# Nanobody variants against a DUF2969 domain-containing protein

The target is a DUF2969 domain-containing protein from Enterococcaceae.

Target sequence: MKKNKDIQVQVVETTKQIDGTNYDVTQLAIGKKTIGEVLHYGPKSFVSFMNEEEIQTDRSLDAAIETILMRWNLQE

Starting nanobody, numbered sequentially along the chain: EVQLVESGGGVVQPGGSLRLSCAASGFSVSTHSLYWYRQAAGIERELIASIDADGTLYYVKSVKGRFTISRDNSENTMYLQMNSLRAEDTGLYYCATWILDRRRGIVTFHWGQGTLVTVSS

A model of the two together, with the target as the first chain:
């Protein structure tokens, strides 16, 4: 049984350039380690990444964040 | 301060039903994604059902059609109706949520203490 209930994940807004185009990025991190990030492709297109691999496209930022948190937490 | 308190567990025969409650304080169940997890002895905790803030529902295959998640905003409580219970449903059931603190730019995961469900004849 997991005993530690105070898992805190930092939400950091930044940008990335991909093929000459700048995208807004929402990064999720614990300390200095990024556990996942969401690239904002458009108003209904948010793509989540973990370990530099694409996970899925969601229609909202909150859904994409949830995807990362779910997958990260379930492997612990 | 955020708290989640599960209740409604008990001993039931196979084929029986139970309704679990998850009473929340420190946040509104209507504006947050909420999760039910279960943990059988010696096994990792597993997600079994969720309801997001928009009301979108998710169930793992093993419970889909038997379990129903819902929430009551006036009581600030989430429920899990469990029907057609099987021995393999035995375990400790937790509710959980992710809370965003916009002032600090962090997301915190909160669990309840769990409520025990035992399915045996």
């Amino acid at each position: 049984m997991k005993k530690n209930k105070d898992i805190q994940v930092q939400v950091v807004e930044t940008t990335k350039q991909i093929d000459g185009t700048n995208y807004d990025v929402t990064q999720l991190a614990i300390g200095k380690k990024t556990i996942g990030e969401v690239l904002h492709y458009g108003p209904k297109s948010f793509v989540s990444f973990m370990n530099e691999e694409e996970i899925q496209t969601d229609r909202s930022l909150d859904a994409a964040i949830e995807t990362i948190l779910m997958r990260w937490n379930l492997q612990e | 301060e955020v708290q989640l308190v599960e209740s409604g567990g008990g001993v039931v025969q196979p084929g029986g039903s139970l309704r679990l409650s998850c009473a929340a304080s420190g946040f509104s169940v209507s504006t947050h994604s909420l999760y039910w997890y279960r943990q059988a002895a010696g096994i990792e905790r597993e997600l079994i059902a969720s309801i997001d803030a928009d009301g979108t529902l998710y169930y793992v295959k093993s419970v889909k059609g038997r379990f129903t998640i819902s929430r009551d905003n006036s009581e600030n409580t989430m429920y899990l109706q469990m029907n057609s219970l099987r021995a393999e449903d035995t375990g400790l059931y937790y509710c959980a949520t992710w809370i965003l603190d916009r002032r600090r730019g962090i997301v915190t995961f909160h669990w309840g203490q769990g409520t025990l469900v035992t399915v045996s004849s």

Every structure and binding outcome described here comes from computation, not measurement.

## 1. F to P at position 109

The first change is F to P at position 109, in the nanobody's CDR3. The starting design cannot be placed reliably on the target, so F109 has no assignable partners. The variant is disfavored by the calculation, and the parent sequence stays as it is. The proline version has no dependable placement either, which leaves no contacts to explain the loss.

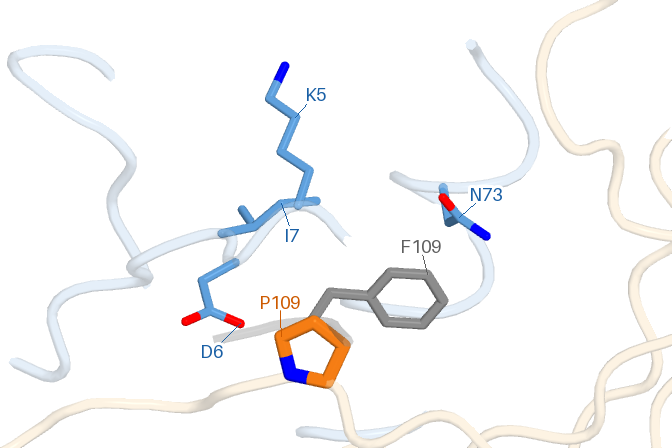
F to P at position 109, with the old side chain in gray, the new one in orange, and target residues K5, D6, I7 and N73 in blue. Throughout, dashed lines are the polar contacts of just the one model drawn; the description keeps to bonds found in a majority of the models.

## 2. V to F at position 107

Also in CDR3 is V to F at position 107, where the valine likewise has no defined contacts. This is a predicted gain, and the variant becomes the parent sequence.

The nanobody now settles on the target. F107 forms a main-chain hydrogen bond with the backbone of target V9, in a strand, and rests against V11 of that strand and I65 and L69 of a target helix. Valine could make the same backbone bond, so the benefit probably comes from the larger ring, which can fill the hydrophobic space between strand and helix and anchor the loop.

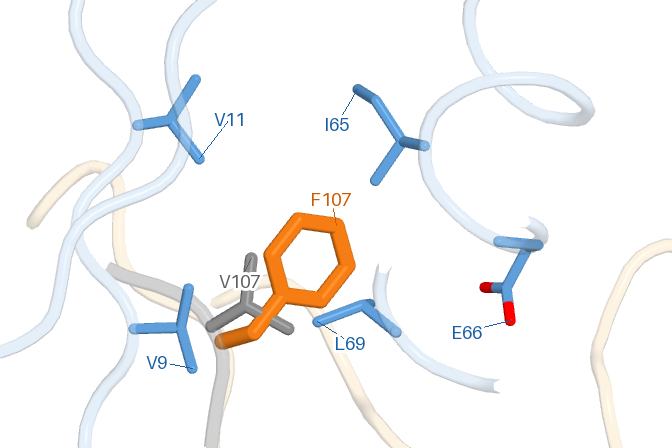
V to F at position 107, among target V9, V11, I65, E66 and L69.

## 3. A to K at position 53

A to K at position 53 replaces a CDR2 alanine that has no consistent contact with the target. The change is computed to be favorable and is carried forward. K53 lies against A63 and E66 on the target helix, while nanobody Y35 loses a hydrogen bond to target N73. The longer side chain presumably reaches surface that alanine cannot. Its positive charge may also suit the acidic surroundings, although no salt bridge appears.

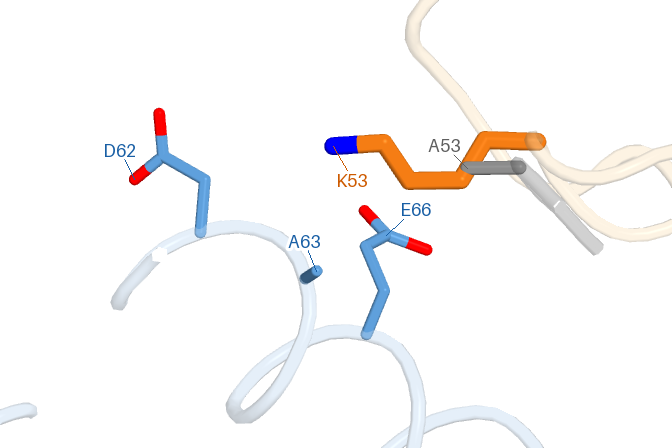
A to K at position 53, beside target D62, A63 and E66.

## 4. D to K at position 52

Next door in CDR2, D to K at position 52 reverses the charge of a residue that sits against target M70. The result is a large predicted loss, and the parent sequence keeps D52.

K52 only grazes target Q56, E66 and T67. Nanobody Y37 gains packing and a hydrogen bond with target N73, and nanobody Y58 meets M70, but F109 in CDR3 comes away from target N4. In this setting the lysine seems to give up the M70 contact without finding a firm partner of its own.

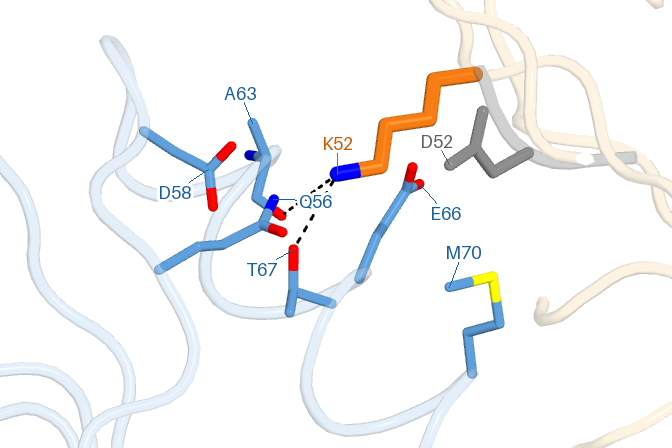
D to K at position 52, with target Q56, D58, A63, E66, T67 and M70.

## 5. Positions 31, 98 and 106

This variant combines T to H at position 31 in CDR1 with W to Q at position 98 and I to Y at position 106 in CDR3. T31 has no regular partner. W98 contacts target V9, L69 and N73 and hydrogen-bonds to N73, while I106 lies along target Q8, V9 and Q10.

The calculation strongly disfavors the combination, and none of it is kept. The complex no longer has a reliable arrangement. Trading a broad indole for a smaller polar amide beside hydrophobic residues is a plausible cause, but the three changes cannot be separated.

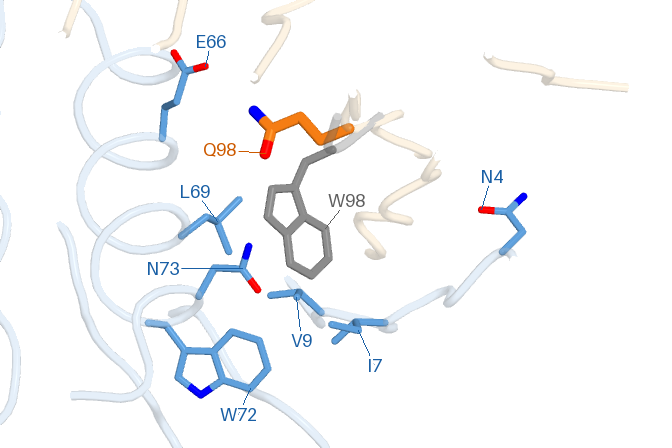
W to Q at position 98, with target residues including V9, L69, W72 and N73.

## 6. Y to L at position 35

Y to L at position 35 removes a CDR1 aromatic ring that touches target M70 and N73. It is computed to be unfavorable, so Y35 stays in the parent sequence.

Leucine retains only M70, and the nanobody shifts. Its S33 gains contact with M70, and its Y37 and R45 take over from L47 and Y58 against target L74. Nanobody W98 loses its hydrogen bond to N73. Here the new contacts apparently fail to repay those given up.

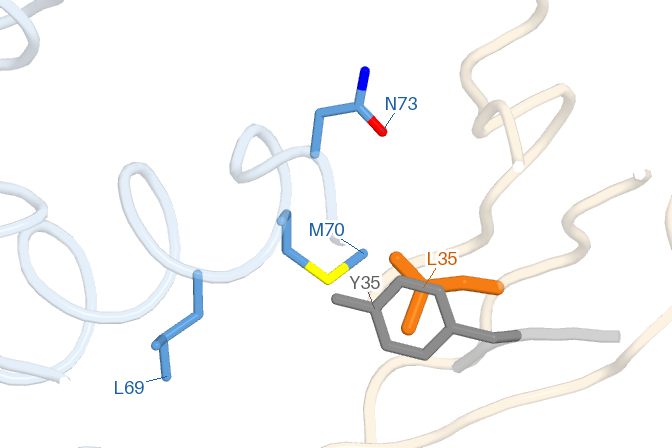
Y to L at position 35, near target L69, M70 and N73.

## 7. R to Y at position 102

R to Y at position 102 alters a CDR3 arginine with no persistent target contact. The variant is a predicted loss and is set aside. Tyrosine finds no partner either. Elsewhere, nanobody Y37 gains a hydrogen bond to target N73, and nanobody F109 leaves target N4. These contacts do not clearly account for the result.

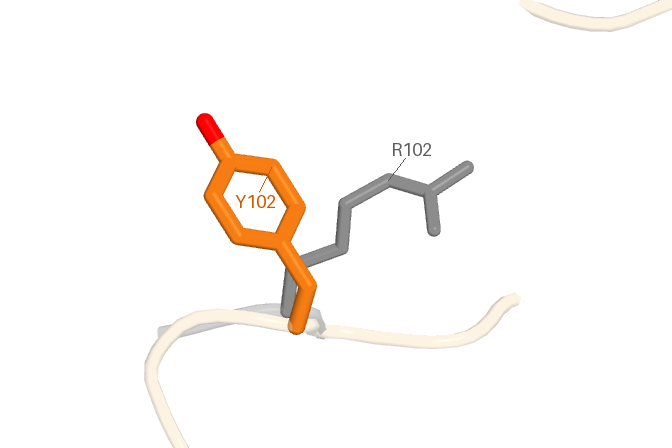
R to Y at position 102, with no target residue near enough to be drawn.

## 8. D to L at position 52

D to L at position 52 puts a hydrophobic side chain of similar size where the aspartate meets target M70. The change is strongly disfavored by the calculation and is dropped. The variant has no trustworthy docking, so the cause is uncertain. Leucine looks like a natural neighbor for methionine, but it offers nothing to the polar groups nearby on the helix, which may matter more.

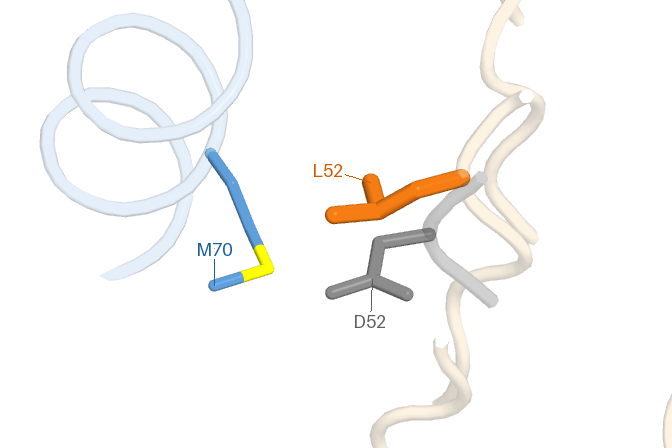
D to L at position 52, next to target M70.

## 9. Positions 31, 50 and 53

Here T to N at position 31 in CDR1 comes with S to F at position 50 and K to W at position 53 in CDR2. In the parent sequence, T31 makes no lasting contact, S50 brushes target M70, and K53 rests on target A63 and E66.

Together they are computed to be unfavorable, and the parent sequence is unchanged. N31 just reaches E66, F50 packs against M70 and target L74, and W53 keeps the lysine's partners. Nanobody Y35 regains its hydrogen bond to target N73, while nanobody L47 loses L74. The rings may merely displace existing contacts, or the lysine's charge may be missed, but no single change can be blamed.

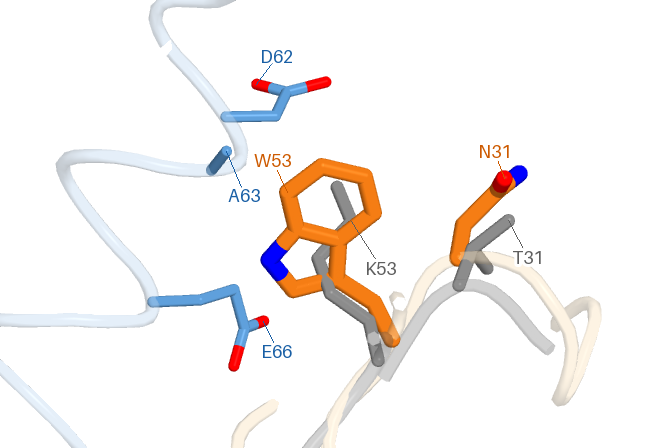
K to W at position 53 and T to N at position 31, with target D62, A63 and E66.

## 10. Positions 31 and 35

Within CDR1, T to Y at position 31 is paired with Y to T at position 35. T31 has no stable partner, whereas Y35 leans on target M70 and N73. The predicted loss is large, and neither change is retained. No dependable complex emerges. A short, branched threonine may be unable to reach the helix as tyrosine and leucine do, though the added bulk at position 31 could also contribute.

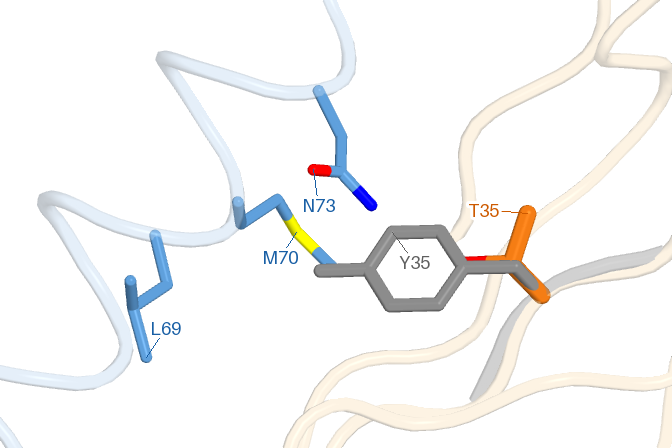
Y to T at position 35, with the variant laid onto the parent sequence's pose beside target L69, M70 and N73.

## 11. S to D at position 50

S to D at position 50 adds a charge where the CDR2 serine lightly touches target M70. This is computed to be highly unfavorable, and serine stays. The nanobody's position on the target becomes uncertain. A likely explanation is that a carboxylate close to the hydrophobic methionine would have to shed water without compensation.

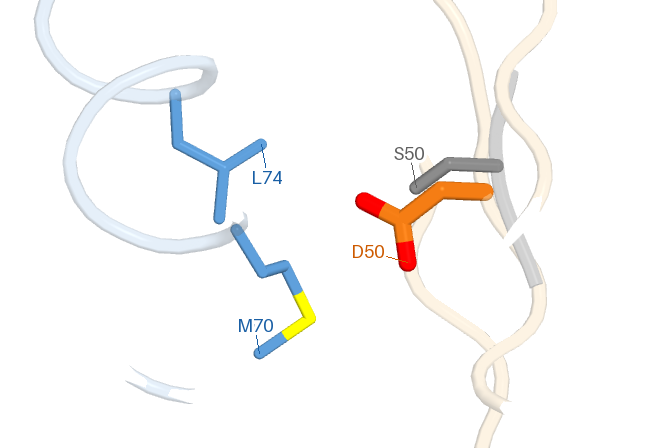
S to D at position 50, near target M70 and L74.

## 12. Positions 32, 33 and 100

This variant makes H to N at position 32 and S to V at position 33 in CDR1, plus L to R at position 100 in CDR3. H32 skims target E66, S33 hydrogen-bonds to E66 through both backbone and side chain, and L100 has marginal contact with target V11.

The set is favored by the calculation, and all three changes enter the parent sequence. Neither N32 nor V33 holds a consistent contact, but R100 forms a salt bridge with target D62, as does the unchanged nanobody R102. Nanobody F109 gains a backbone hydrogen bond with the main chain of target I7, and nanobody Y37 bonds to target N73. In CDR3, T108 and F109 lose their packing against target Q8 and N4, respectively.

The charge pairing and longer strand pairing plausibly outweigh the lost bonds to E66, although no variant isolates R100.

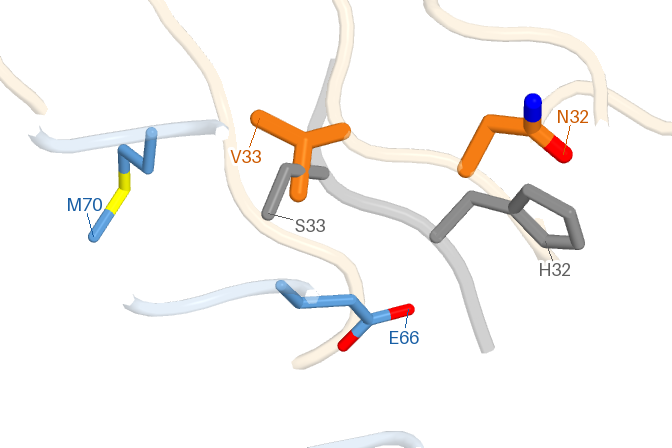
S to V at position 33 and H to N at position 32, with target E66 and M70.

## 13. R to Y at position 104

R to Y at position 104 replaces a CDR3 arginine that only brushes target Q8. The calculation disfavors it, and R104 remains. Tyrosine makes an equally faint contact with target Q10. The contacts say little about why, though a flexible, charged residue may better suit this edge of the interface.

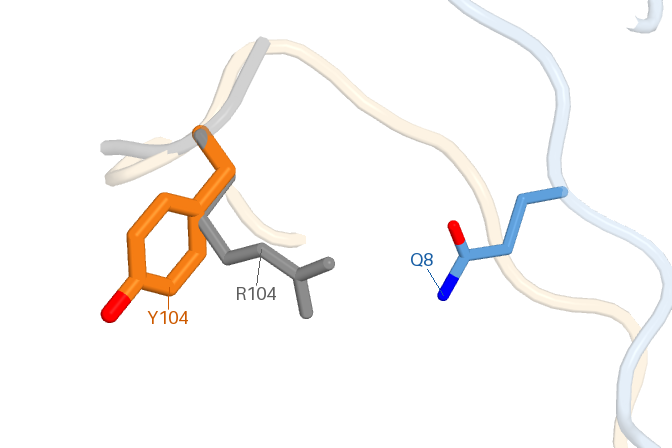
R to Y at position 104, beside target Q8.

## 14. I to L at position 106

I to L at position 106 moves the branch point of the CDR3 side chain lying along target Q8, V9 and Q10. The change is computed to be about neutral, and the parent sequence keeps isoleucine. Leucine touches the same residues and target V11, all lightly. Since looser packing has no evident cost, the exact shape of this aliphatic side chain seems to matter little.

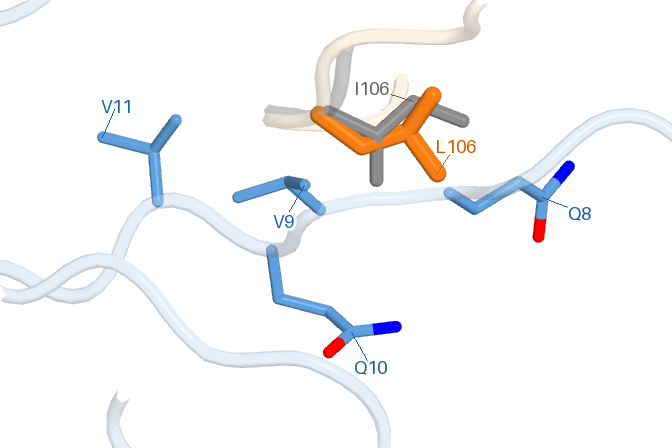
I to L at position 106, along target Q8, V9, Q10 and V11.

## 15. Positions 105 and 108

G to Y at position 105 accompanies T to I at position 108, both in CDR3. G105 shares a backbone hydrogen bond with target V11, and T108 grazes target I7 and Q8. Predicted binding is essentially unchanged, and neither change is adopted. Y105 preserves the backbone bond, while I108 rests against target D6. This tolerance fits a stretch held largely through its main chain, although opposing effects could be cancelling.

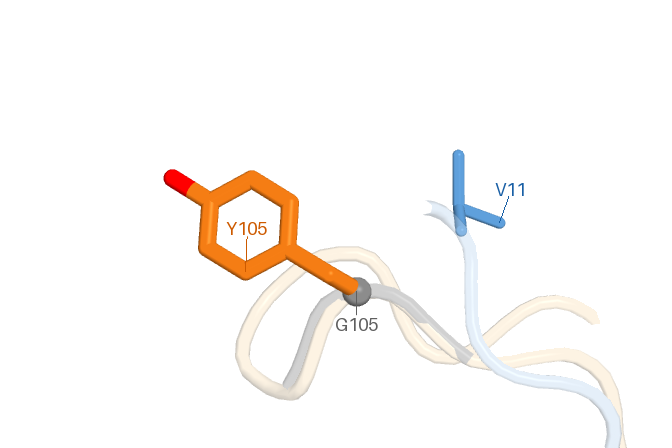
G to Y at position 105, next to target V11.

## 16. Positions 35 and 52

Y to L at position 35 and D to K at position 52 now come together. In the current parent sequence, Y35 contacts target N73, and D52 sits close to the like charge of target E66. The pair gives a predicted gain and is carried forward.

The nanobody shifts, with L35 against target M70. K52 makes a salt bridge with target D58, hydrogen-bonds to target T67 and the backbone of A63, and lies across E66 and M70. Nanobody Y37 exchanges its hydrogen bond to N73 for one to the backbone of target W72. Together with nanobody R45, it replaces L47 and Y58 against target L74.

Each change alone is a predicted loss in variants 4 and 6, a large one for the lysine. Perhaps the smaller leucine permits a shift that brings lysine to its partners, turning a repulsion into an attraction. The parent sequence has also acquired N32, V33 and R100 since those variants, so the reversal may depend on them too.

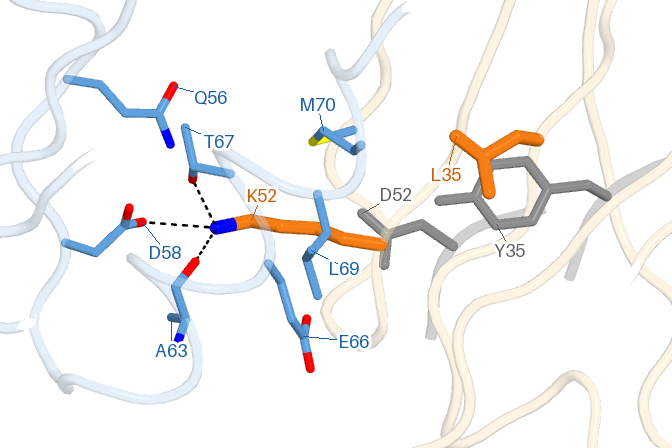
D to K at position 52 and Y to L at position 35, with target residues including D58, A63, E66, T67 and M70.

## The final design

The best design is variant 16, which the calculation favors far above the start and models with a confident interface. It carries N32, V33, L35, K52, K53, R100 and F107.

Final sequence: EVQLVESGGGVVQPGGSLRLSCAASGFSVSTNVLLWYRQAAGIERELIASIKKDGTLYYVKSVKGRFTISRDNSENTMYLQMNSLRAEDTGLYYCATWIRDRRRGIFTFHWGQGTLVTVSS

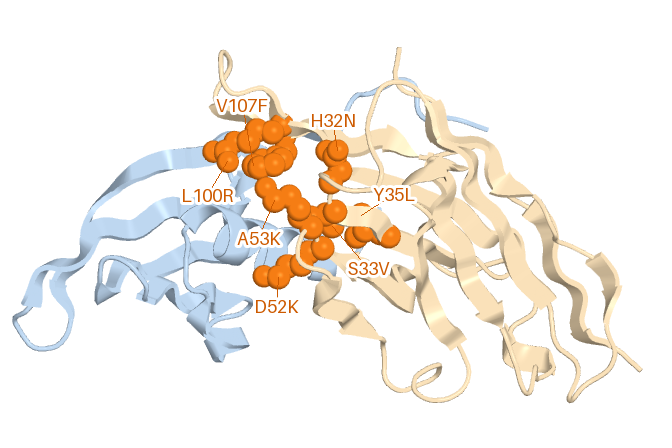
The whole final complex, with the target in pale blue, the nanobody in pale orange, and side chains that differ from the start as orange spheres.

## What this target wants from a binder

The predictions favor a CDR3 that pairs with the target strand, with the backbones of binder G105, F107 and F109 bonded to target V11, V9 and I7. Large aromatic side chains at binder positions 98, 107 and 109 cover the adjoining hydrophobic surface, including target I65, L69 and W72. Binder positions 105, 106 and 108 appear more forgiving.

Around the helix, the calculation favors positive side chains that can reach specific acidic partners: binder R100 and R102 at target D62, and binder K52 at target D58. Lysine is also favored at position 53, although its final contact is a backbone hydrogen bond to target E66. The modest side chains of binder V33, L35 and S50 surround target M70. Framework Y37, R45 and W111 gather around target L74, while binder L47 and Y58 rest on target R71.

The predictions argue against proline at 109, aspartate at 50, leucine at 52 and tyrosine at 102 or 104. Less certainly, because other changes accompany them, they argue against glutamine at 98 and threonine at 35. Leucine at 35 and lysine at 52 are best treated as a pair, since they are favored only where they appear together, alongside N32, V33 and R100.